# Shaping a minibinder for a NUDIX hydrolase

The target is a NUDIX hydrolase from Bacillota: MKKWTVLSSQYVVENAPYIRTRRDHCRLPSGMEIDSYIQEYTDWVNAVVLTEKDEIVLVKQYRHGIGDFLLEIPGGMMEPGEDPREAIVREVAEETGYRSLESPILLGEFYPNPATSNNRSRTYLFQRAVCTEEQHLDSTEELEVHLIPFHEFGAMIRSGEVPQIFSVTAYFLTKDFLHR

The starting design is a 75-residue minibinder: QTAAEKKEEEYLEFIEVLKAARAMHKAKKDAIEASGDDSDKAEFKKRLYAHHIDNIDDSYEYSKKKVEEIREEHQ

The predicted pose of the binder on its target:
């Protein structure tokens, strides 16, 4: 098995930081030539944020890609040069006002879509978190904070009520980490 | 400074953060109550602030207990 050869490359969409699409003209090991379109994103971070009472802190927001509202774990984009742990602490505080005295625990690192995108996503766990400040949202953002018992969130996932892959993945990683 | 002294100091500082955060949420909840706003959105916010306060109270008790444990172990 052999990697493809990139013969030429050009950006066909540039609207940083939101989207950057690269077209690679490639030669496959067979000798066939194709175009492959790659989405370039910054790395992402997300977190399961648990209270002392074993409740998960979630955000409800509009997702224009599907034209609907979703209930999700908090997260966002890393800033250039930002340490991932610092990024998730910042994102959780901005979106929910929540923080923990304990450092967040890295549960895993993933490729969101390796067929078409080049970024990684890191999932963290916060324990004994509390709301210490107000949300600080971008002018284009509207987020509602919701708290749900961790096991009820699990029931919602199993019934298909949480169709967001990062939240599902993070839930099961947390359940496994905590031996629940 | 020992690891135990550093950890105790962290909890004591966090206890002060918890007190300030509790006061903030209470003030926001009280302001909505004083406004007379009976909307569903106002009720949602009041319940959320009360929920935040409840979680802060739990964290406050936990943090106090940790400080006591550290002091007892290192006297």

Two binder helices meet the target. Helix 1 lies along the target's Leu101 and its Cys131 to Glu134 loop. Helix 2 reaches target Thr51 to Glu55, Tyr98, Arg128, Val130 and the strand from Val145 to Leu147.

Nothing here has been made or tested; all structures and binding effects are computed. Each round mutates the reference, the best design so far. Mutated residues always belong to the binder.

## Round 1

Phenylalanine goes in place of Tyr11, lysine in place of His52 and arginine in place of Asp58. On the target, Tyr11 touches Leu101, His52 hydrogen-bonds to Tyr98, and Asp58 pairs with Lys53.

Computed binding goes down. Phe11 keeps its contact, but Lys52 loses the hydrogen bond and Arg58 puts positive charge beside target Lys53. Either could be costly.

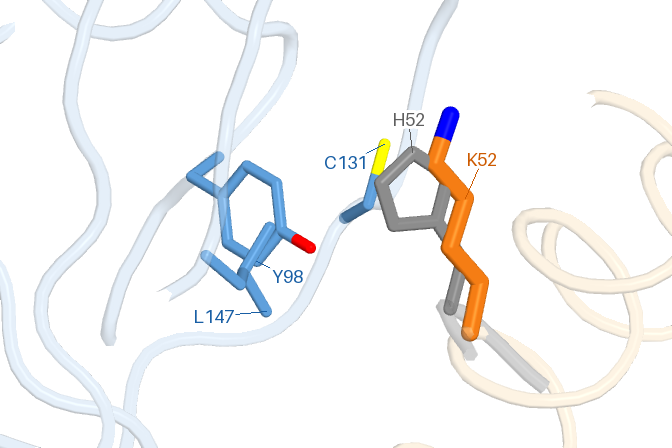
Lysine in place of His52 near target Tyr98, Cys131 and Leu147, with the old side chain gray, the new one orange and target residues blue. These views use one predicted model apiece and draw its polar contacts as dashes; a bond that most other predictions lack is treated as absent in the text.

## Round 2

Tryptophan replaces Phe14, lysine Val17 and alanine Ser59. The old residues touch target Leu101, Thr132 and, faintly, Val130, respectively.

The modelled interaction gets stronger, and this design becomes the reference. Trp14 spreads across target Arg99, Ser100, Leu101, Val130 and Thr132. Lys17 and Ala59 make little contact, so the broader ring is the likeliest contributor.

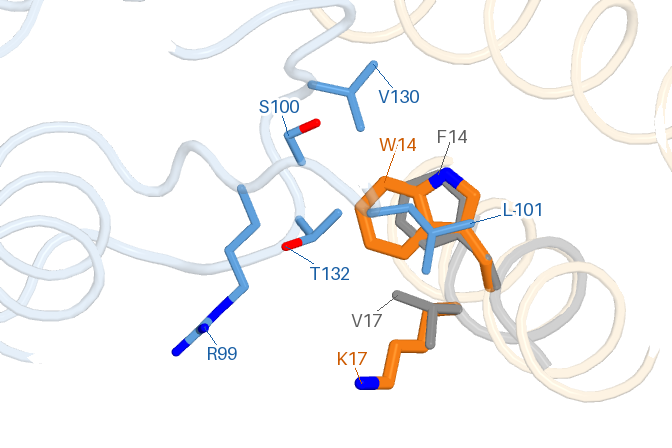
Tryptophan and lysine in place of Phe14 and Val17, with target Arg99 to Leu101, Val130 and Thr132.

## Round 3

Tyr11, against target Leu101, and Leu18, grazing target Val130, both become phenylalanine. Lysine replaces Leu48, which brushes target Val145 and Leu147.

The variant comes out far behind in the prediction. It has no reliable placement, so contacts cannot explain why. Crowding at 18 or charge beside a nonpolar strand is possible.

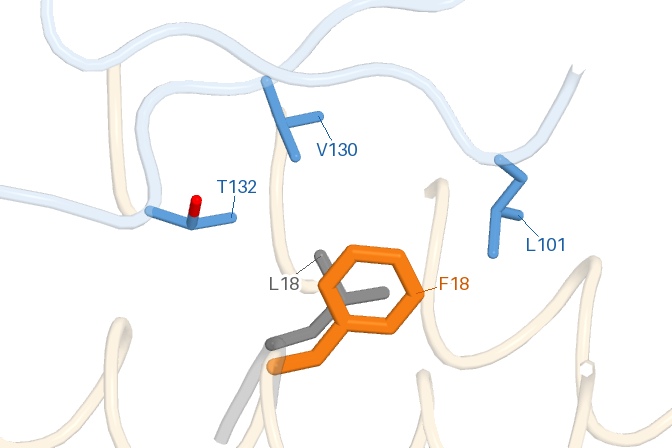
Phenylalanine in place of Leu18, with target Leu101, Val130 and Thr132.

## Round 4

Arginine replaces Tyr11, tyrosine Leu48, glutamate Asp58 and serine Ala59. On the target, Tyr11 meets Leu101 and Asp58 pairs with Lys53, while Leu48 and Ala59 make only glancing contacts.

Together these are predicted to be deleterious. Arg11 and Glu58 keep those partners, but binder Phe44 and His51 lose their packing against target His146 and Leu147. Bulky Tyr48 may disturb the fit along this strand.

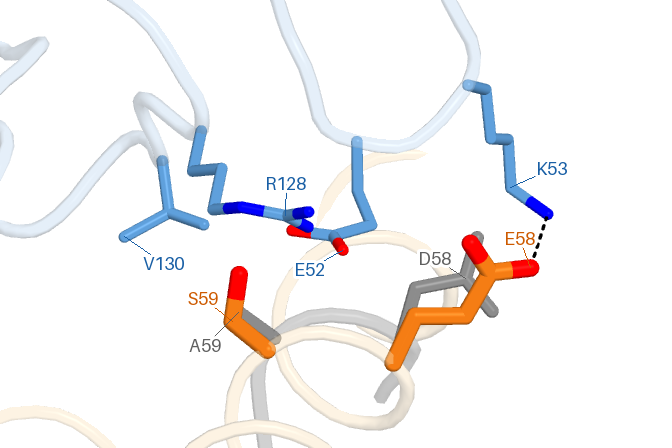
Glutamate and serine in place of Asp58 and Ala59, with target Glu52, Lys53, Arg128 and Val130.

## Round 5

Glutamate replaces both Leu12, which has no stable contact, and Asn55, which hydrogen-bonds to target Glu55. Leucine replaces the wide-reaching Trp14, and aspartate replaces Tyr62, which lies against target Glu52 and Arg128.

By the model, this design is much less likely to bind, and its position is uncertain. Losing aromatic surface while adding acids near target glutamates is a plausible cause.

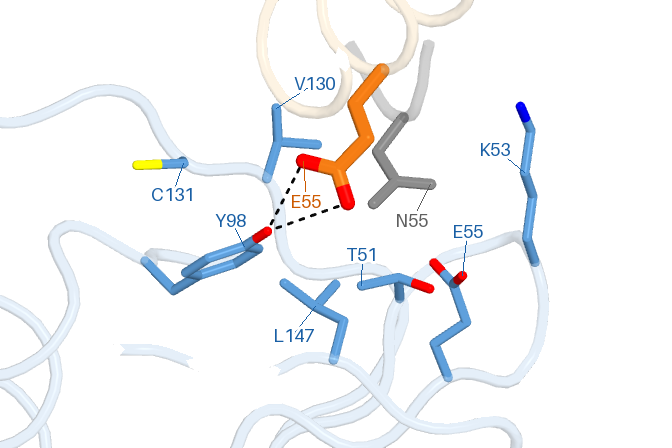
Glutamate in place of Asn55, with target residues including Thr51, Glu55 and Tyr98.

## Round 6

Leucine replaces Phe44, glutamine Asn55, and phenylalanine both Ile56 and Tyr62. In order, the old residues meet target His146, Thr51 and Glu55, Val130, and Glu52 and Arg128.

Computed binding drops sharply. Leu44 loses its contact, Gln55 switches to target Tyr98, and Phe56 extends to target Cys131 and Thr132. Binder Met24 and His51 also lose packing, suggesting that the helices sit differently.

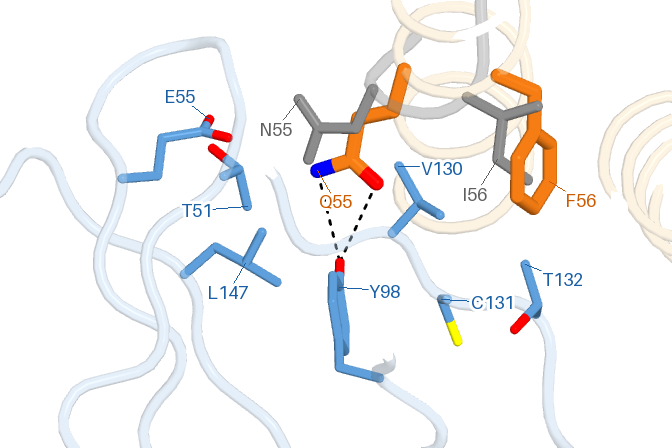
Glutamine and phenylalanine in place of Asn55 and Ile56, with target residues including Glu55, Tyr98 and Val130.

## Round 7

Isoleucine replaces His51, leucine both His52 and Asn55, and methionine Ile56. His51 and Asn55 hydrogen-bond to target Glu55, His52 does so to target Tyr98, and Ile56 rests against target Val130.

The modelled interaction gets far weaker, with no dependable binding arrangement. These nonpolar side chains cannot supply the hydrogen bonds, which probably leaves the target's polar groups unsatisfied.

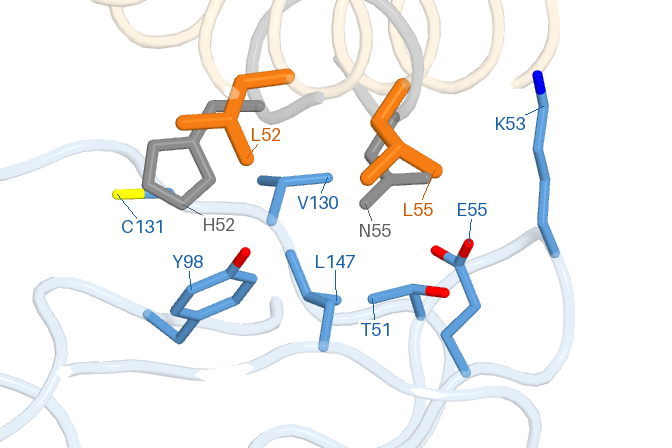
Leucines in place of His52 and Asn55, with target residues including Glu55, Tyr98 and Cys131.

## Round 8

Isoleucine replaces Ala21, phenylalanine Ile56 and glycine Asp58. Their present target partners are Thr132, Val130, and Glu52 with Lys53, respectively.

The prediction puts this variant far behind. Gly58 gives up the salt bridge. Ile21 and Phe56 add bulk at the target's Val130 to Thr132 stretch, and binder His25 loses its hydrogen bond to the target Cys131 backbone, perhaps through crowding.

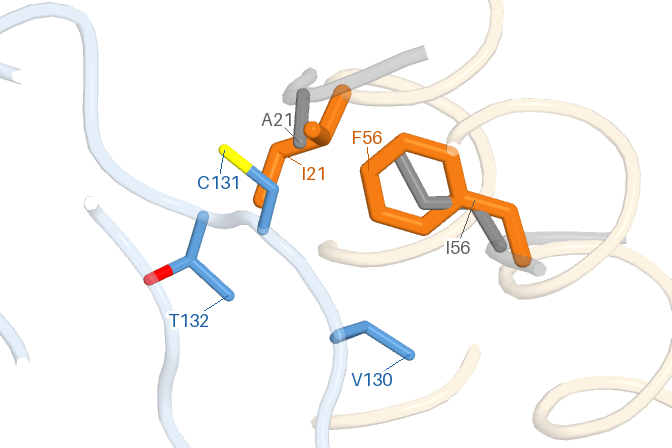
Isoleucine and phenylalanine in place of Ala21 and Ile56, with target Val130, Cys131 and Thr132.

## Round 9

Phenylalanine replaces His25, leucine the noncontacting Lys45, and glutamate both Asn55 and Asp58. On the target, His25 bonds to the Cys131 backbone, Asn55 to Glu55 and Asp58 to Lys53.

Computed binding falls. Glu58 preserves the salt bridge, but Phe25 cannot make the backbone hydrogen bond. The binder's new Glu55 bonds to target Tyr98 yet sits near the target's own Glu55, where repulsion is likely.

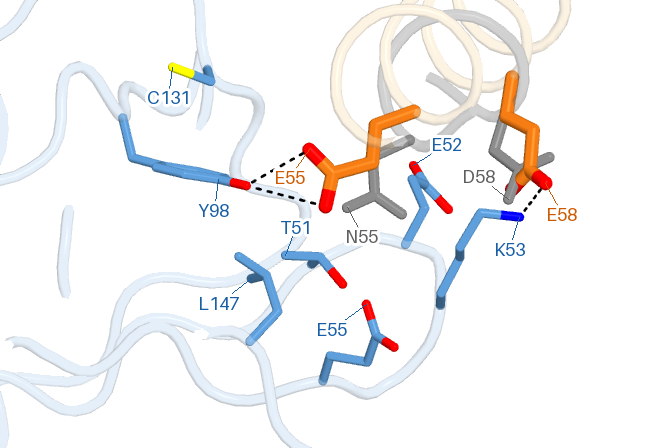
Glutamates in place of Asn55 and Asp58, with target residues including Lys53, Glu55 and Tyr98.

## Round 10

Tryptophan replaces Tyr11, aspartate Asn55 and phenylalanine Ile56. The old residues contact target Leu101, Thr51 and Glu55, and Val130, respectively.

The set is predicted to be strongly deleterious. Trp11 keeps its partner. Asp55 pairs with target Lys53 but brings like charge to target Glu55. As in rounds 6 and 8, Phe56 reaches target Cys131 while binder Met24 loses target Glu133, hinting that the ring displaces helix 1.

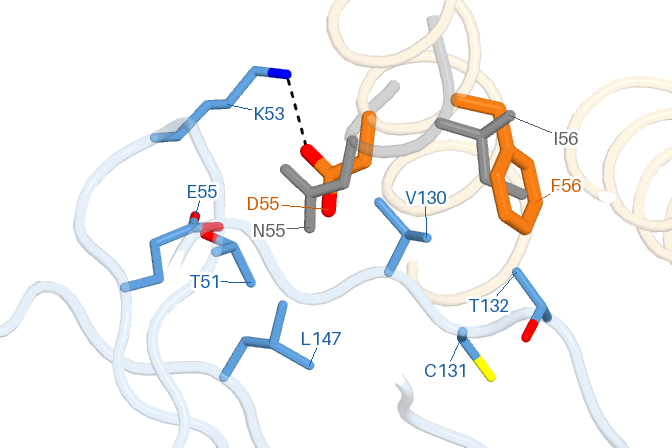
Aspartate and phenylalanine in place of Asn55 and Ile56, with target residues including Lys53, Glu55 and Val130.

## Round 11

Aspartate replaces Tyr11, phenylalanine Leu18 and tyrosine His51. On the target, Tyr11 touches Leu101, Leu18 skims Val130, and His51 bonds to Glu55 and leans on Leu147.

The modelled interaction weakens greatly. Asp11 makes no lasting contact. Phe18 takes up target Val130 and Thr132 as Trp14 loses them, so the rings may compete. Neither Tyr51 nor Asn55 hydrogen-bonds to target Glu55.

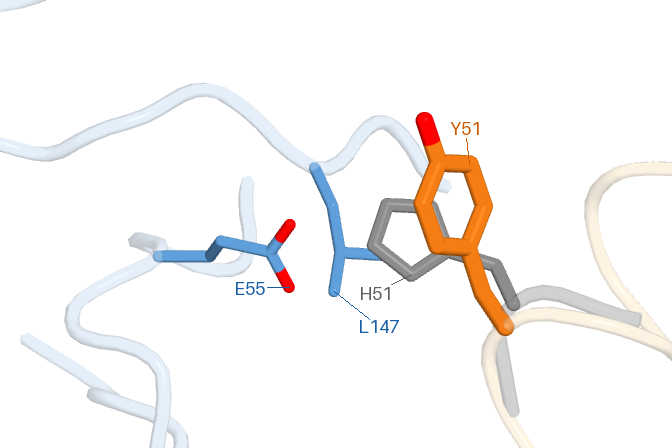
Tyrosine in place of His51, with target Glu55 and Leu147.

## Round 12

Glycine replaces Ala21, asparagine His25, arginine His51 and isoleucine Asp58. Their respective target partners are Thr132, the Cys131 backbone, Glu55 with Leu147, and Glu52 with Lys53.

This design comes out ahead in the prediction and becomes the reference. Arg51 forms a salt bridge with target Glu55 and a hydrogen bond to the target Leu147 backbone, as its long, positive side chain allows. Asn25 retains the backbone bond, Gly21 makes only light contact, and Ile58 lies against target Glu52 and Lys53 without a salt bridge. Arg51 plausibly helps, though no variant isolates it.

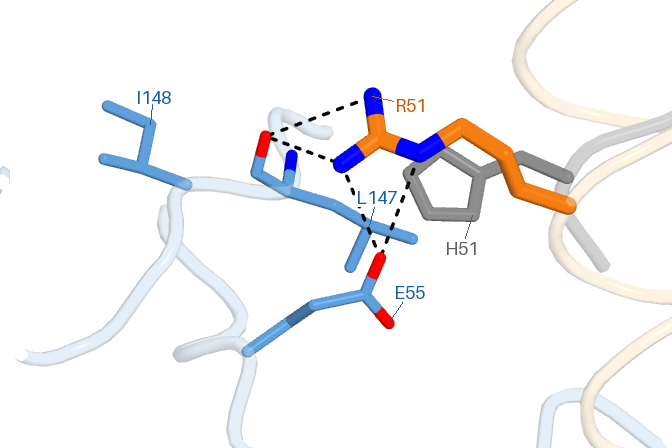
Arginine in place of His51, with target Glu55, Leu147 and Ile148.

## Round 13

Arginine replaces Glu10, glutamate Gly21 and glutamine Ile58. Glu10 grazes target Leu101, Gly21 skirts target Cys131 and Thr132, and Ile58 meets target Glu52 and Lys53.

Computed binding goes down steeply. Arg10 gains contact with target Leu101, and Gln58 keeps its neighbours. Glu21 presses against target Thr132 and Asn25 loses its backbone bond, echoing round 8 and suggesting little room at 21.

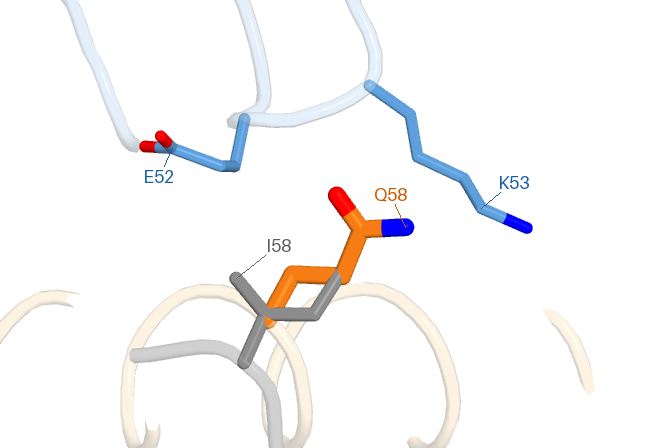
Glutamine in place of Ile58, with target Glu52 and Lys53.

## Round 14

Tyrosine replaces Glu10, asparagine Asp54, threonine Asn55 and aspartate Tyr62. On the target, Glu10 brushes Leu101, Asp54 pairs with Lys53, Asn55 bonds to Glu55, and Tyr62 touches Arg128.

The model makes this variant less likely to bind. Tyr10 gains a hydrogen bond to the target Leu101 backbone. That is apparently outweighed: Asn54 trades a salt bridge for a hydrogen bond, Thr55 loses target Glu55, and Asp62 sits near the negative target Glu52.

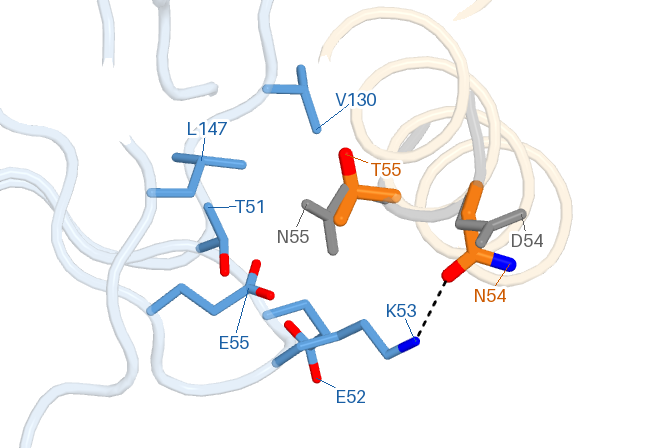
Asparagine and threonine in place of Asp54 and Asn55, with target residues including Thr51, Lys53 and Glu55.

## Round 15

Glutamine replaces Glu9, arginine Lys17, and histidine both Arg51 and Asn55. Glu9 has no stable contact, Lys17 grazes target Thr132, and Arg51 and Asn55 both engage target Glu55.

The modelled interaction gets weaker. His55 keeps its hydrogen bond, and Arg17 pairs with target Glu133 but approaches the positive target Arg99. His51 lacks arginine's salt bridge and backbone bond, a likely cost.

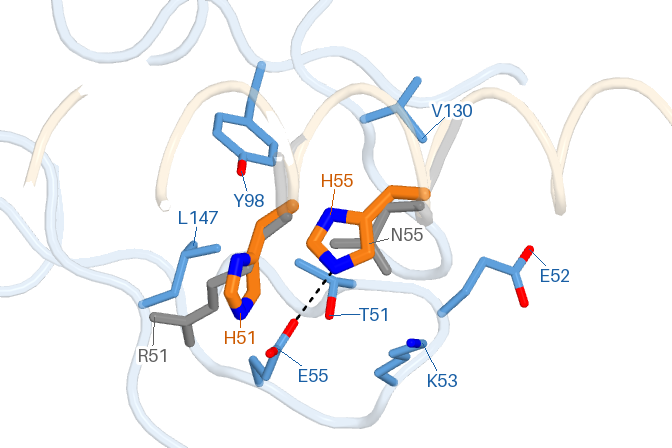
Histidines in place of Arg51 and Asn55, with target residues including Lys53, Glu55 and Leu147.

## What the target wants

The best design, confidently placed in the model, combines the mutations of rounds 2 and 12: QTAAEKKEEEYLEWIEKLKAGRAMNKAKKDAIEASGDDSDKAEFKKRLYARHIDNIDIAYEYSKKKVEEIREEHQ

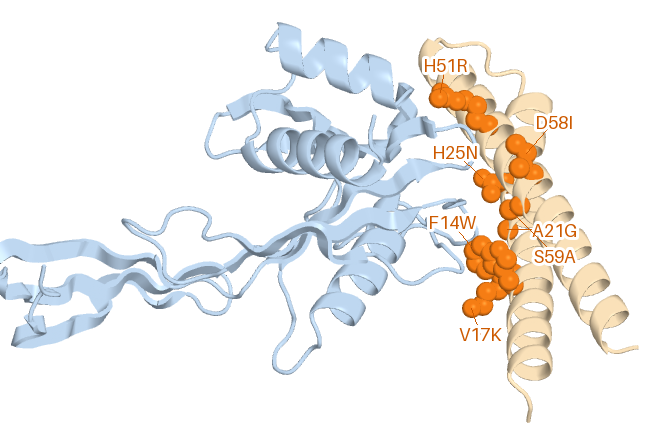
The final complex, with the target pale blue, the binder pale orange and side chains that differ from the start as orange spheres.

Mutations came in groups, so individual preferences are inferences. On helix 1, the predictions favor tryptophan at 14 across target Arg99 to Leu101 and Val130, with Tyr11 alongside. They favor a tiny residue at 21 and a hydrogen-bond donor at 25 for the target Cys131 backbone. Met24 and Lys28 meet the acidic end of that loop.

On helix 2, they favor a polar core: Arg51 and Asn55 for target Glu55, His52 for target Tyr98, and Asp54 for target Lys53. Around it, Phe44, Leu48, Ile56, Ile58 and Tyr62 supply nonpolar contact.

The predictions argue against extra bulk at 18, 21 and 56, acids near target Glu52 or Glu55 at positions 62 and 55, positive charge at 58, and stripping the core of its hydrogen bonds.